Mutating a nanobody against a RelE/ParE family toxin

Target, a type II toxin-antitoxin system toxin of the RelE/ParE family from the Terrabacteria group (possibly one domain of the protein): MNLKYKVTFSSEAEKNLRKIDRVTARRIFISLEELSNDPFNNPNTKKMKGKEGMIFRLRVGAYRIIYEVLNNELIIFVVRIGPRGDIYK

Starting nanobody: QVQLQESGGGLVQAGGSLRLSCAASGSVSIFYLAGWYRQAPGKEREFVAAIWLFGVTYYADSVKGRFTISRDNAKNTVYLQMNSLKPEDTAVYYCAVFLLRDSSSEYWGQGTQVTVSS

Backbone model:
């Protein structure tokens, strides 16, 4: 697998991932793989209002992934993963 | 169909090191989760370490700081570096993988024996 962007995880996102059931986690990783190949034209993403830089959310079912695009380094930095009701705190 | 082959086990003195490998072959897509489990005689199989796609790792408390899991996606291979080995690490070590595009099936190796002598 050759990914255009490298995906990395914050400590908080790693903790989030460990709590997520395997089936949901698989769906998240499928979506992250797709995102890593084209982070700017994915229909399940939105830029987050009121945030400086390139902060986005990726929708995967009832879950949201908050991530930053470090475009000069070709990195997608996953900040947080959680159900939609909890993710914006 | 996926076949998993563990290697790298053997006999080692306490305090020593071993590196286990688990190579996947066959109709292999990338795996989103891979891990190592172990089973000592007369005991239940227990979790040792796991690595997710993109490198997130998780360890059993008993091996934290001594074992390091890693993966090479180009080779469809998972590694377990085991340092500071203790007699209680003696077990058959199994790798397991979960394919990104086949979530209904998990695949297990046949196991490799690790024996740590005092």

The site is mostly helical. The target's L17, A25, F29, I30 and L32, together with V7 and F9 from a strand, offer nonpolar surface. Among them lie the positive R18, R22 and R26, the negative E14, E33 and E34, and the polar S36. Residues are numbered sequentially along each chain, not by an antibody scheme.

The starting nanobody uses all three binding loops: Y32 and L33 in CDR1, the stretch from W52 to Y58 in CDR2, and F98, L100, R101 and E106 in CDR3. All structures and binding outcomes here are computational estimates, and none has been measured. Each mutant is built on and compared with the best design so far, called the reference. Mutations always refer to the nanobody.

1. V28T+F54G+S103P. The nanobody's F54 rests against the target's V7, F9, F29, L32 and E33, while V28 has no steady contact and S103 only grazes R26. Predicted binding is far weaker, and the start remains the reference. No reliable bound pose emerges. Removing a ring from so much nonpolar surface is the likeliest cause, though this mutant cannot separate the three mutations.

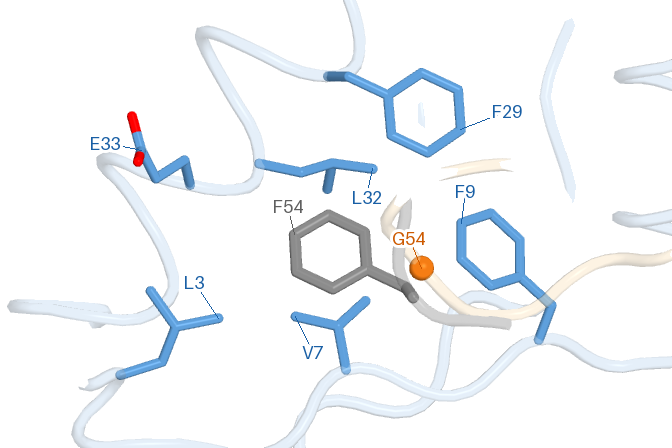
F54G is overlaid on the earlier pose near the target's L3, V7, F9, F29, L32 and E33, with the old side chain gray, the new one orange and target residues blue. These views use one predicted model apiece and draw its polar contacts as dashes; the description keeps to bonds found in a majority of the models.

2. W52Y. This CDR2 tryptophan lies against the target's L17, A25 and F29. The mutant is predicted to bind more tightly and becomes the reference. Tyrosine keeps L17 and F29 but gives up A25. A smaller aromatic ring may sit more comfortably here, although the contacts alone do not explain the gain.

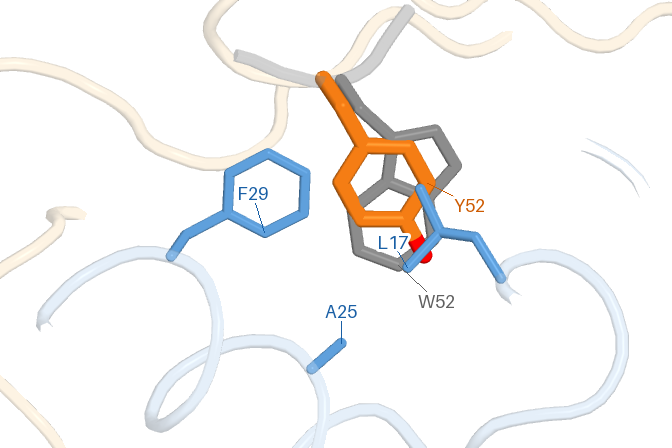
W52Y is shown with the target's L17, A25 and F29.

3. S103P. The CDR3 serine brushes the target's R26. Predicted binding is essentially unchanged, so the mutation is not kept. Proline makes no steady contact, while the nanobody's Y32 picks up A25. The loop seems to tolerate a more rigid residue at this peripheral position.

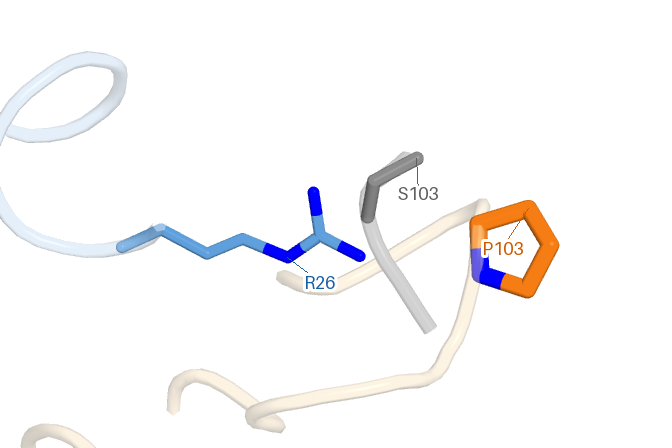
S103P is shown with the target's R26.

4. Y32F+Y58T+S103P. Y32 sits against the target's R22, R26 and F29 and hydrogen bonds to the backbone of R22. Y58 leans on R18 and hydrogen bonds to the backbones of E14 and R18, and S103 grazes R26. The mutant comes out ahead in the prediction, and all three mutations enter the reference. F32 contacts R22, A25, R26 and F29, T58 still meets R18, and P103 barely reaches R26. The tyrosines' hydrogen bonds are gone, but the backbone of the nanobody's T57 now bonds to R18. Since S103P alone was neutral, the gain probably involves one or both tyrosine replacements.

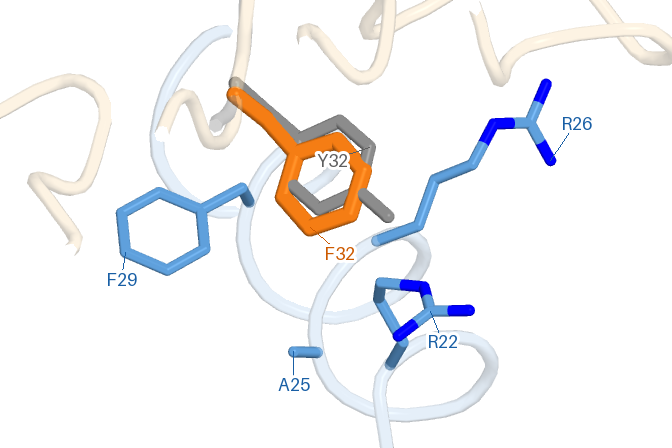
Y32F is shown with the target's R22, A25, R26 and F29.

5. F98W. F98, in CDR3, lies against the target's R22. The prediction hardly moves, and the reference keeps F98. Tryptophan touches the same arginine and nothing new, which suggests that either ring covers this side chain adequately.

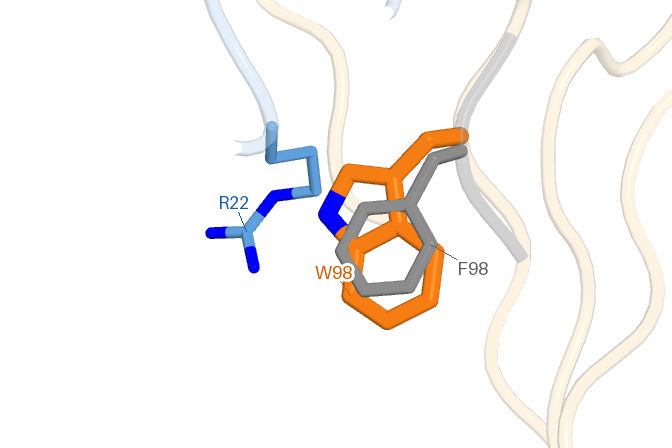
F98W is shown with the target's R22.

6. Y52W+F54Y+L99D. Y52 contacts the target's L17 and F29, F54 contacts V7, F9, F29 and L32, and L99 skims R26. The predicted effect is strongly negative, and the mutations are dropped. W52 regains A25, Y54 keeps its nonpolar partners and adds hydrogen bonds to E33, and D99 still barely meets R26. The nanobody's P103 settles against R26, but its R101 loses the salt bridge to E33. The new hydroxyl may compete for that glutamate, though undoing W52Y or adding a charge at 99 could also contribute.

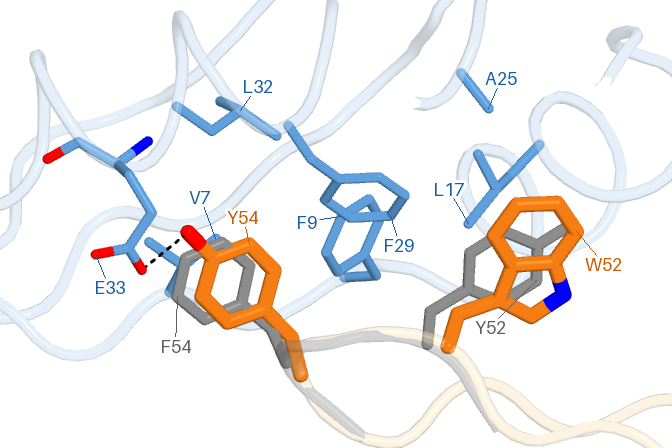
F54Y and Y52W are shown with the target's V7, F9, L17, A25, F29, L32 and E33.

7. F32Y+V56N+F98I. F32 covers the target's R22, A25, R26 and F29, V56 touches F9, E14 and L17, and F98 rests on R22. This mutant falls far behind in the prediction and is set aside. It has no dependable pose. Earlier designs accommodated Y32, so suspicion falls more on the polar asparagine beside F9 and L17, or on the loss of the ring at 98.

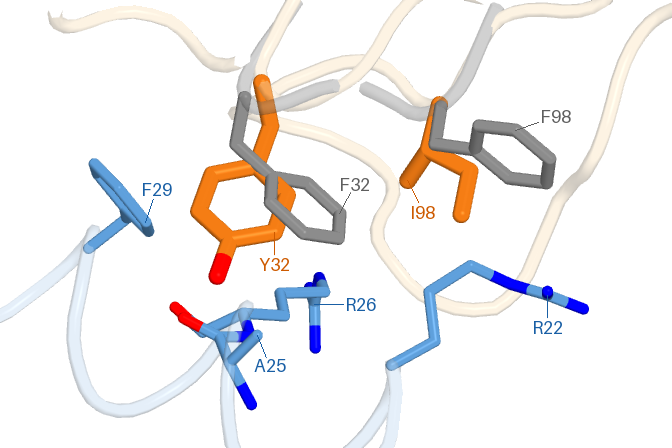
F32Y and F98I are overlaid on the earlier pose near the target's R22, A25, R26 and F29.

8. Y52L+F54W+L100M. Y52 and F54 flank the target's F29, with Y52 also on L17 and F54 on V7, F9 and L32. L100 touches F29, I30 and E33, and its backbone hydrogen bonds to R26. Predicted binding is much weaker, leaving the reference as it is. The complex cannot be modelled with confidence. All three replacements are hydrophobic, so shape probably matters around F29 as well as nonpolar character.

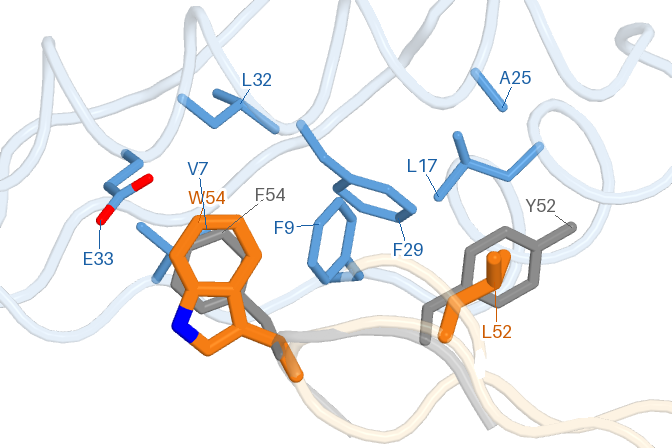
F54W and Y52L are shown with the target's V7, F9, L17, A25, F29, L32 and E33.

9. L33K+R101M+D102E. The nanobody's L33 lies against the target's R22, R101 forms a salt bridge with E33, and D102 just reaches R26. The mutant is predicted to bind far more weakly and is discarded. No convincing pose is found. Lysine would put a positive charge beside an arginine, and methionine cannot form the salt bridge, so either could be responsible.

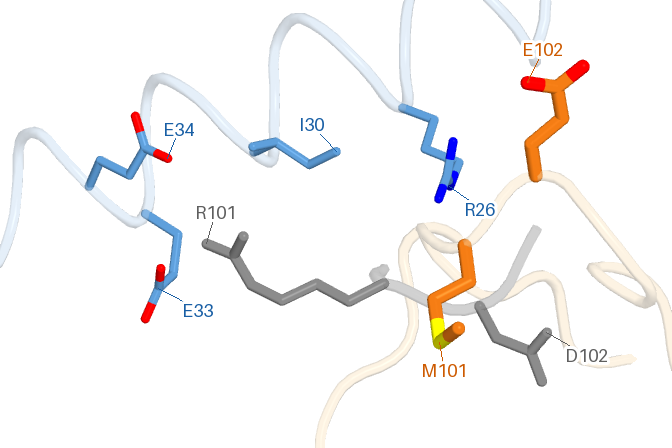
R101M and D102E are overlaid on the earlier pose near the target's R26, I30, E33 and E34.

10. F32Y+T57S+L100F. F32 sits on the target's R22, A25, R26 and F29. T57 bonds to R18 through its backbone, and L100 bonds likewise to R26 while touching F29, I30 and E33. The prediction puts this mutant far behind, so nothing is kept. Its placement on the target is uncertain. Serine could in principle keep the backbone bond and Y32 has fitted before, making crowding by F100 a plausible but unisolated cause.

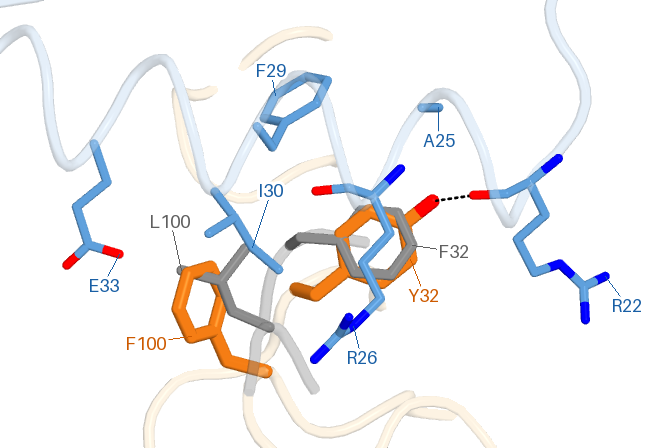
L100F and F32Y are shown with the target's R22, A25, R26, F29, I30 and E33.

11. T57W+L99D+E106V. T57 makes its backbone bond to the target's R18, L99 grazes R26, and E106 forms a salt bridge with R22. The predicted effect is sharply negative, and the reference stands. There is no trustworthy pose to inspect. Valine removes a charge partner for R22, but the bulky tryptophan or D99, which also appeared in mutant 6, may share the blame.

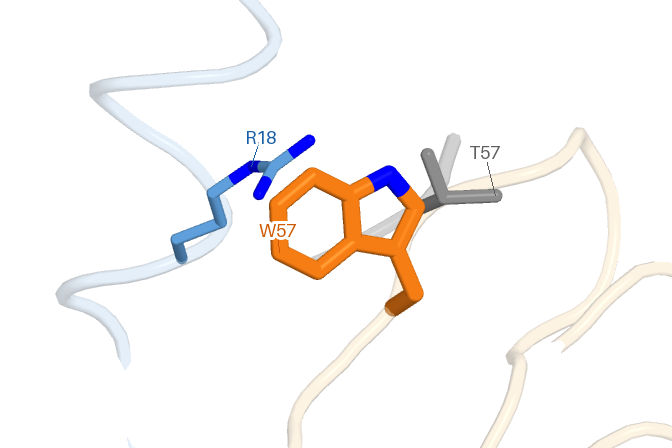
T57W is shown with the target's R18.

12. V56K. V56 nestles against the target's F9, E14 and L17. Predicted binding is far weaker, so valine stays. No reliable pose remains. Although lysine might have paired with E14, a long, charged side chain probably suits the space beside F9 and L17 poorly, and R18 is also nearby.

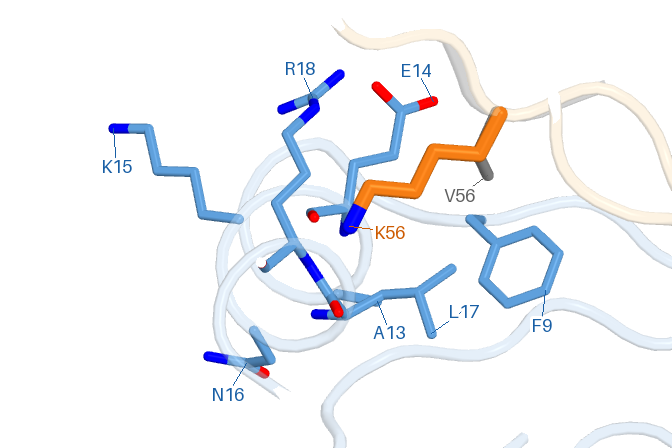
V56K is overlaid on the earlier pose near the target's F9, A13, E14, K15, N16, L17 and R18.

13. T57D. The threonine's contact is a backbone hydrogen bond to the target's R18. The mutant comes out about level in the prediction and is not carried forward. Aspartate preserves the bond without forming a salt bridge, and the nanobody's L53 gains a contact with E33. A bond made by the backbone can plausibly survive a modest side-chain change.

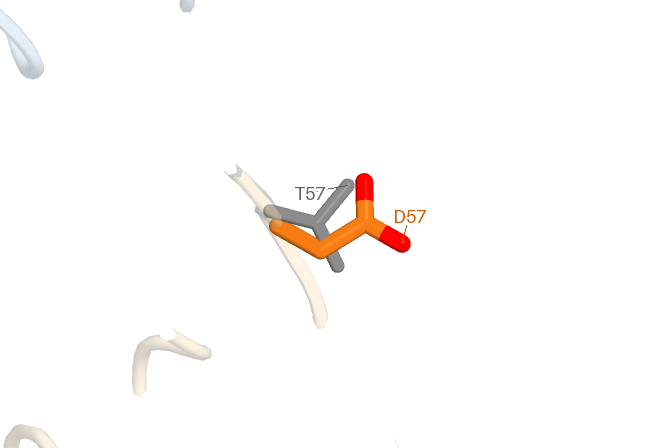
T57D is shown with no target residue close enough to be drawn.

14. F54V. The ring of F54 spans the target's V7, F9, F29 and L32. This mutant is predicted to bind much more weakly, and F54 is retained. Valine reaches only F9 and F29. Its neighbors are affected too: L53 loses F29, and V56 trades F9 for R18. The ring appears both to fill this patch and to help seat the rest of CDR2.

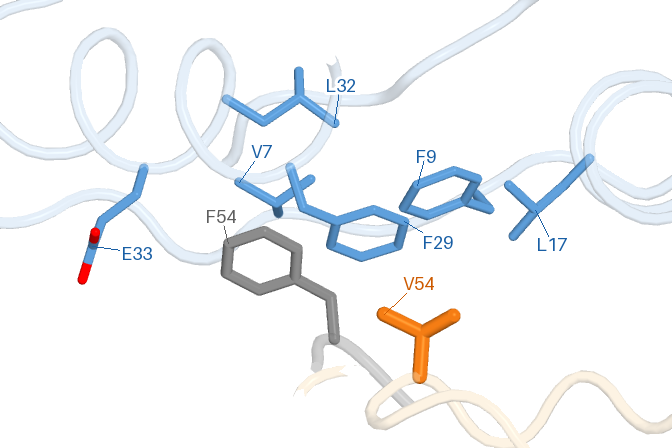
F54V is shown with the target's V7, F9, L17, F29, L32 and E33.

15. S105G. This CDR3 serine has no steady contact with the target. Predicted binding is stronger, and the mutant becomes the reference. Glycine makes no steady contact either, but the nanobody's P103 now rests against R26. Glycine's backbone freedom may let the loop settle closer, which would make the benefit indirect.

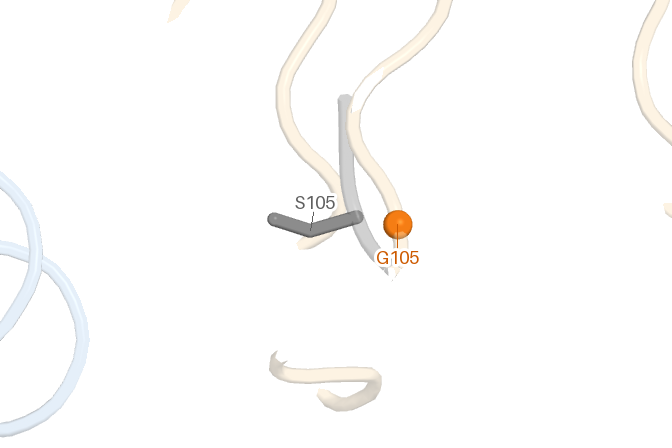
S105G is shown with no target residue close enough to be drawn.

16. F54G. In the current reference, F54 touches the target's V7, F9, F29, L32 and E33. The mutant comes out behind in the prediction and is not kept. Glycine has no steady contact, and CDR3 suffers as well: L100 loses E33, and R101 loses a salt bridge it now makes with E34. The ring may therefore help position the neighboring loop.

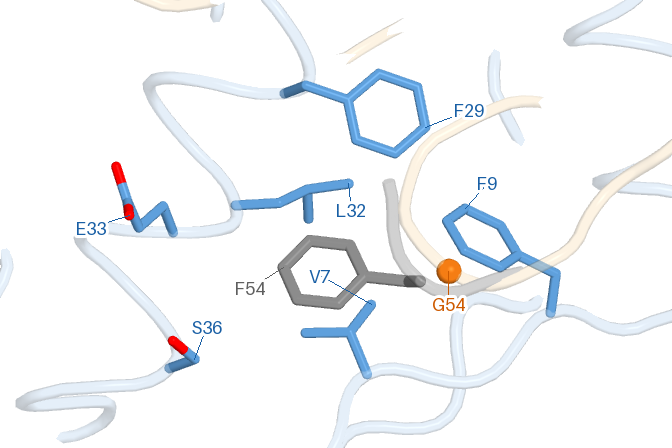
F54G is shown with the target's V7, F9, F29, L32, E33 and S36.

17. V56I. Valine here contacts the target's F9, E14 and L17. The predicted effect is negative, so the reference keeps V56. Isoleucine meets the same residues, and the contacts do not explain the loss. Taken with V56K, it suggests a tight space with little room for a larger side chain.

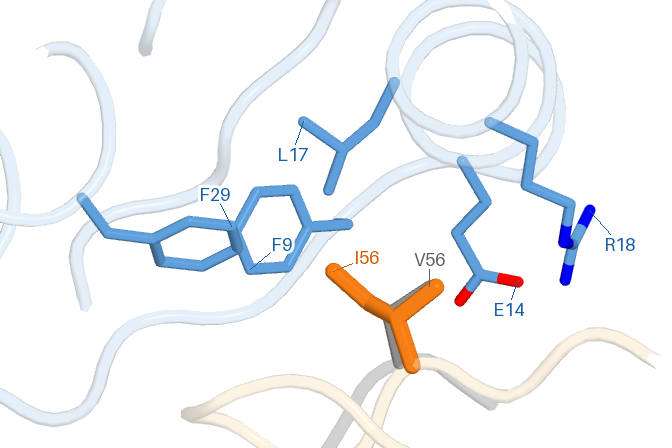
V56I is shown with the target's F9, E14, L17, R18 and F29.

18. F54P. The phenylalanine being replaced lies against the target's V7, F9, F29, L32 and E33. Predicted binding is far weaker, and the reference is unchanged. Proline reaches only F9 and F29, while L100 again loses E33 and R101 loses E34. Like valine and glycine, it is probably too small for the patch. The contacts do not show why glycine costs less, though proline may also constrain the loop.

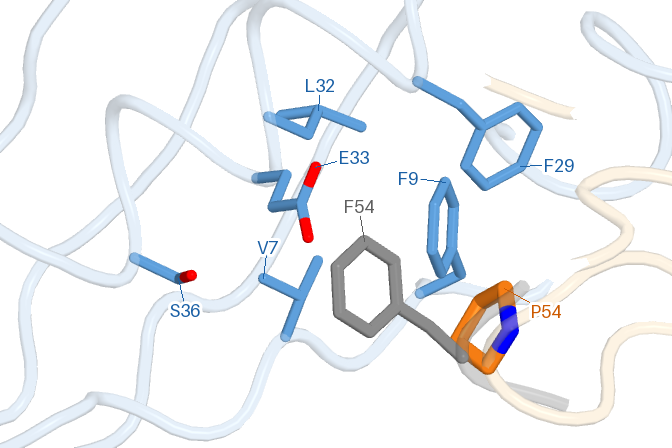
F54P is shown with the target's V7, F9, F29, L32, E33 and S36.

The best design is mutant 15, which carries Y32F+W52Y+Y58T+S103P+S105G. It is predicted to bind far more tightly than the start, and its interface is modelled with confidence.

Final nanobody: QVQLQESGGGLVQAGGSLRLSCAASGSVSIFFLAGWYRQAPGKEREFVAAIYLFGVTTYADSVKGRFTISRDNAKNTVYLQMNSLKPEDTAVYYCAVFLLRDPSGEYWGQGTQVTVSS

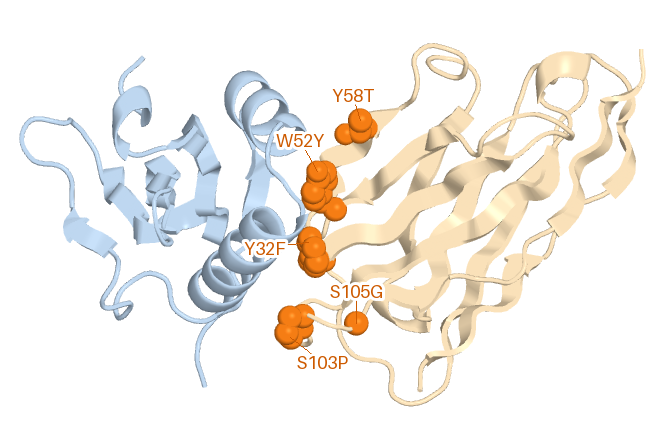
The final complex is shown with the target pale blue, the nanobody pale orange and the side chains that differ from the start as orange spheres.

For this target, the predictions favor a closely fitted nonpolar core around its F29. The clearest preference is phenylalanine at nanobody position 54, reaching the target's V7, F9 and L32. Tyrosine is favored over tryptophan at 52, and a small, nonpolar valine at 56 suits F9 and L17. F32, L53 and L100 complete the cover of F29, although none was tested alone.

Around that core, the favored design pairs its R101 with the target's E33 and E34, and its E106 with R22. It also places L33 and an aromatic residue at 98 against R22, and makes backbone hydrogen bonds from 57 to R18 and from 100 to R26. Glycine at 105 improves predicted binding without a steady contact of its own.

The predictions argue most directly against shrinking 54 and against enlarging or charging 56. Removing the salt bridges, reshaping 100, or putting lysine at 33 or aspartate at 99 also looks risky, but that evidence comes only from combined mutations.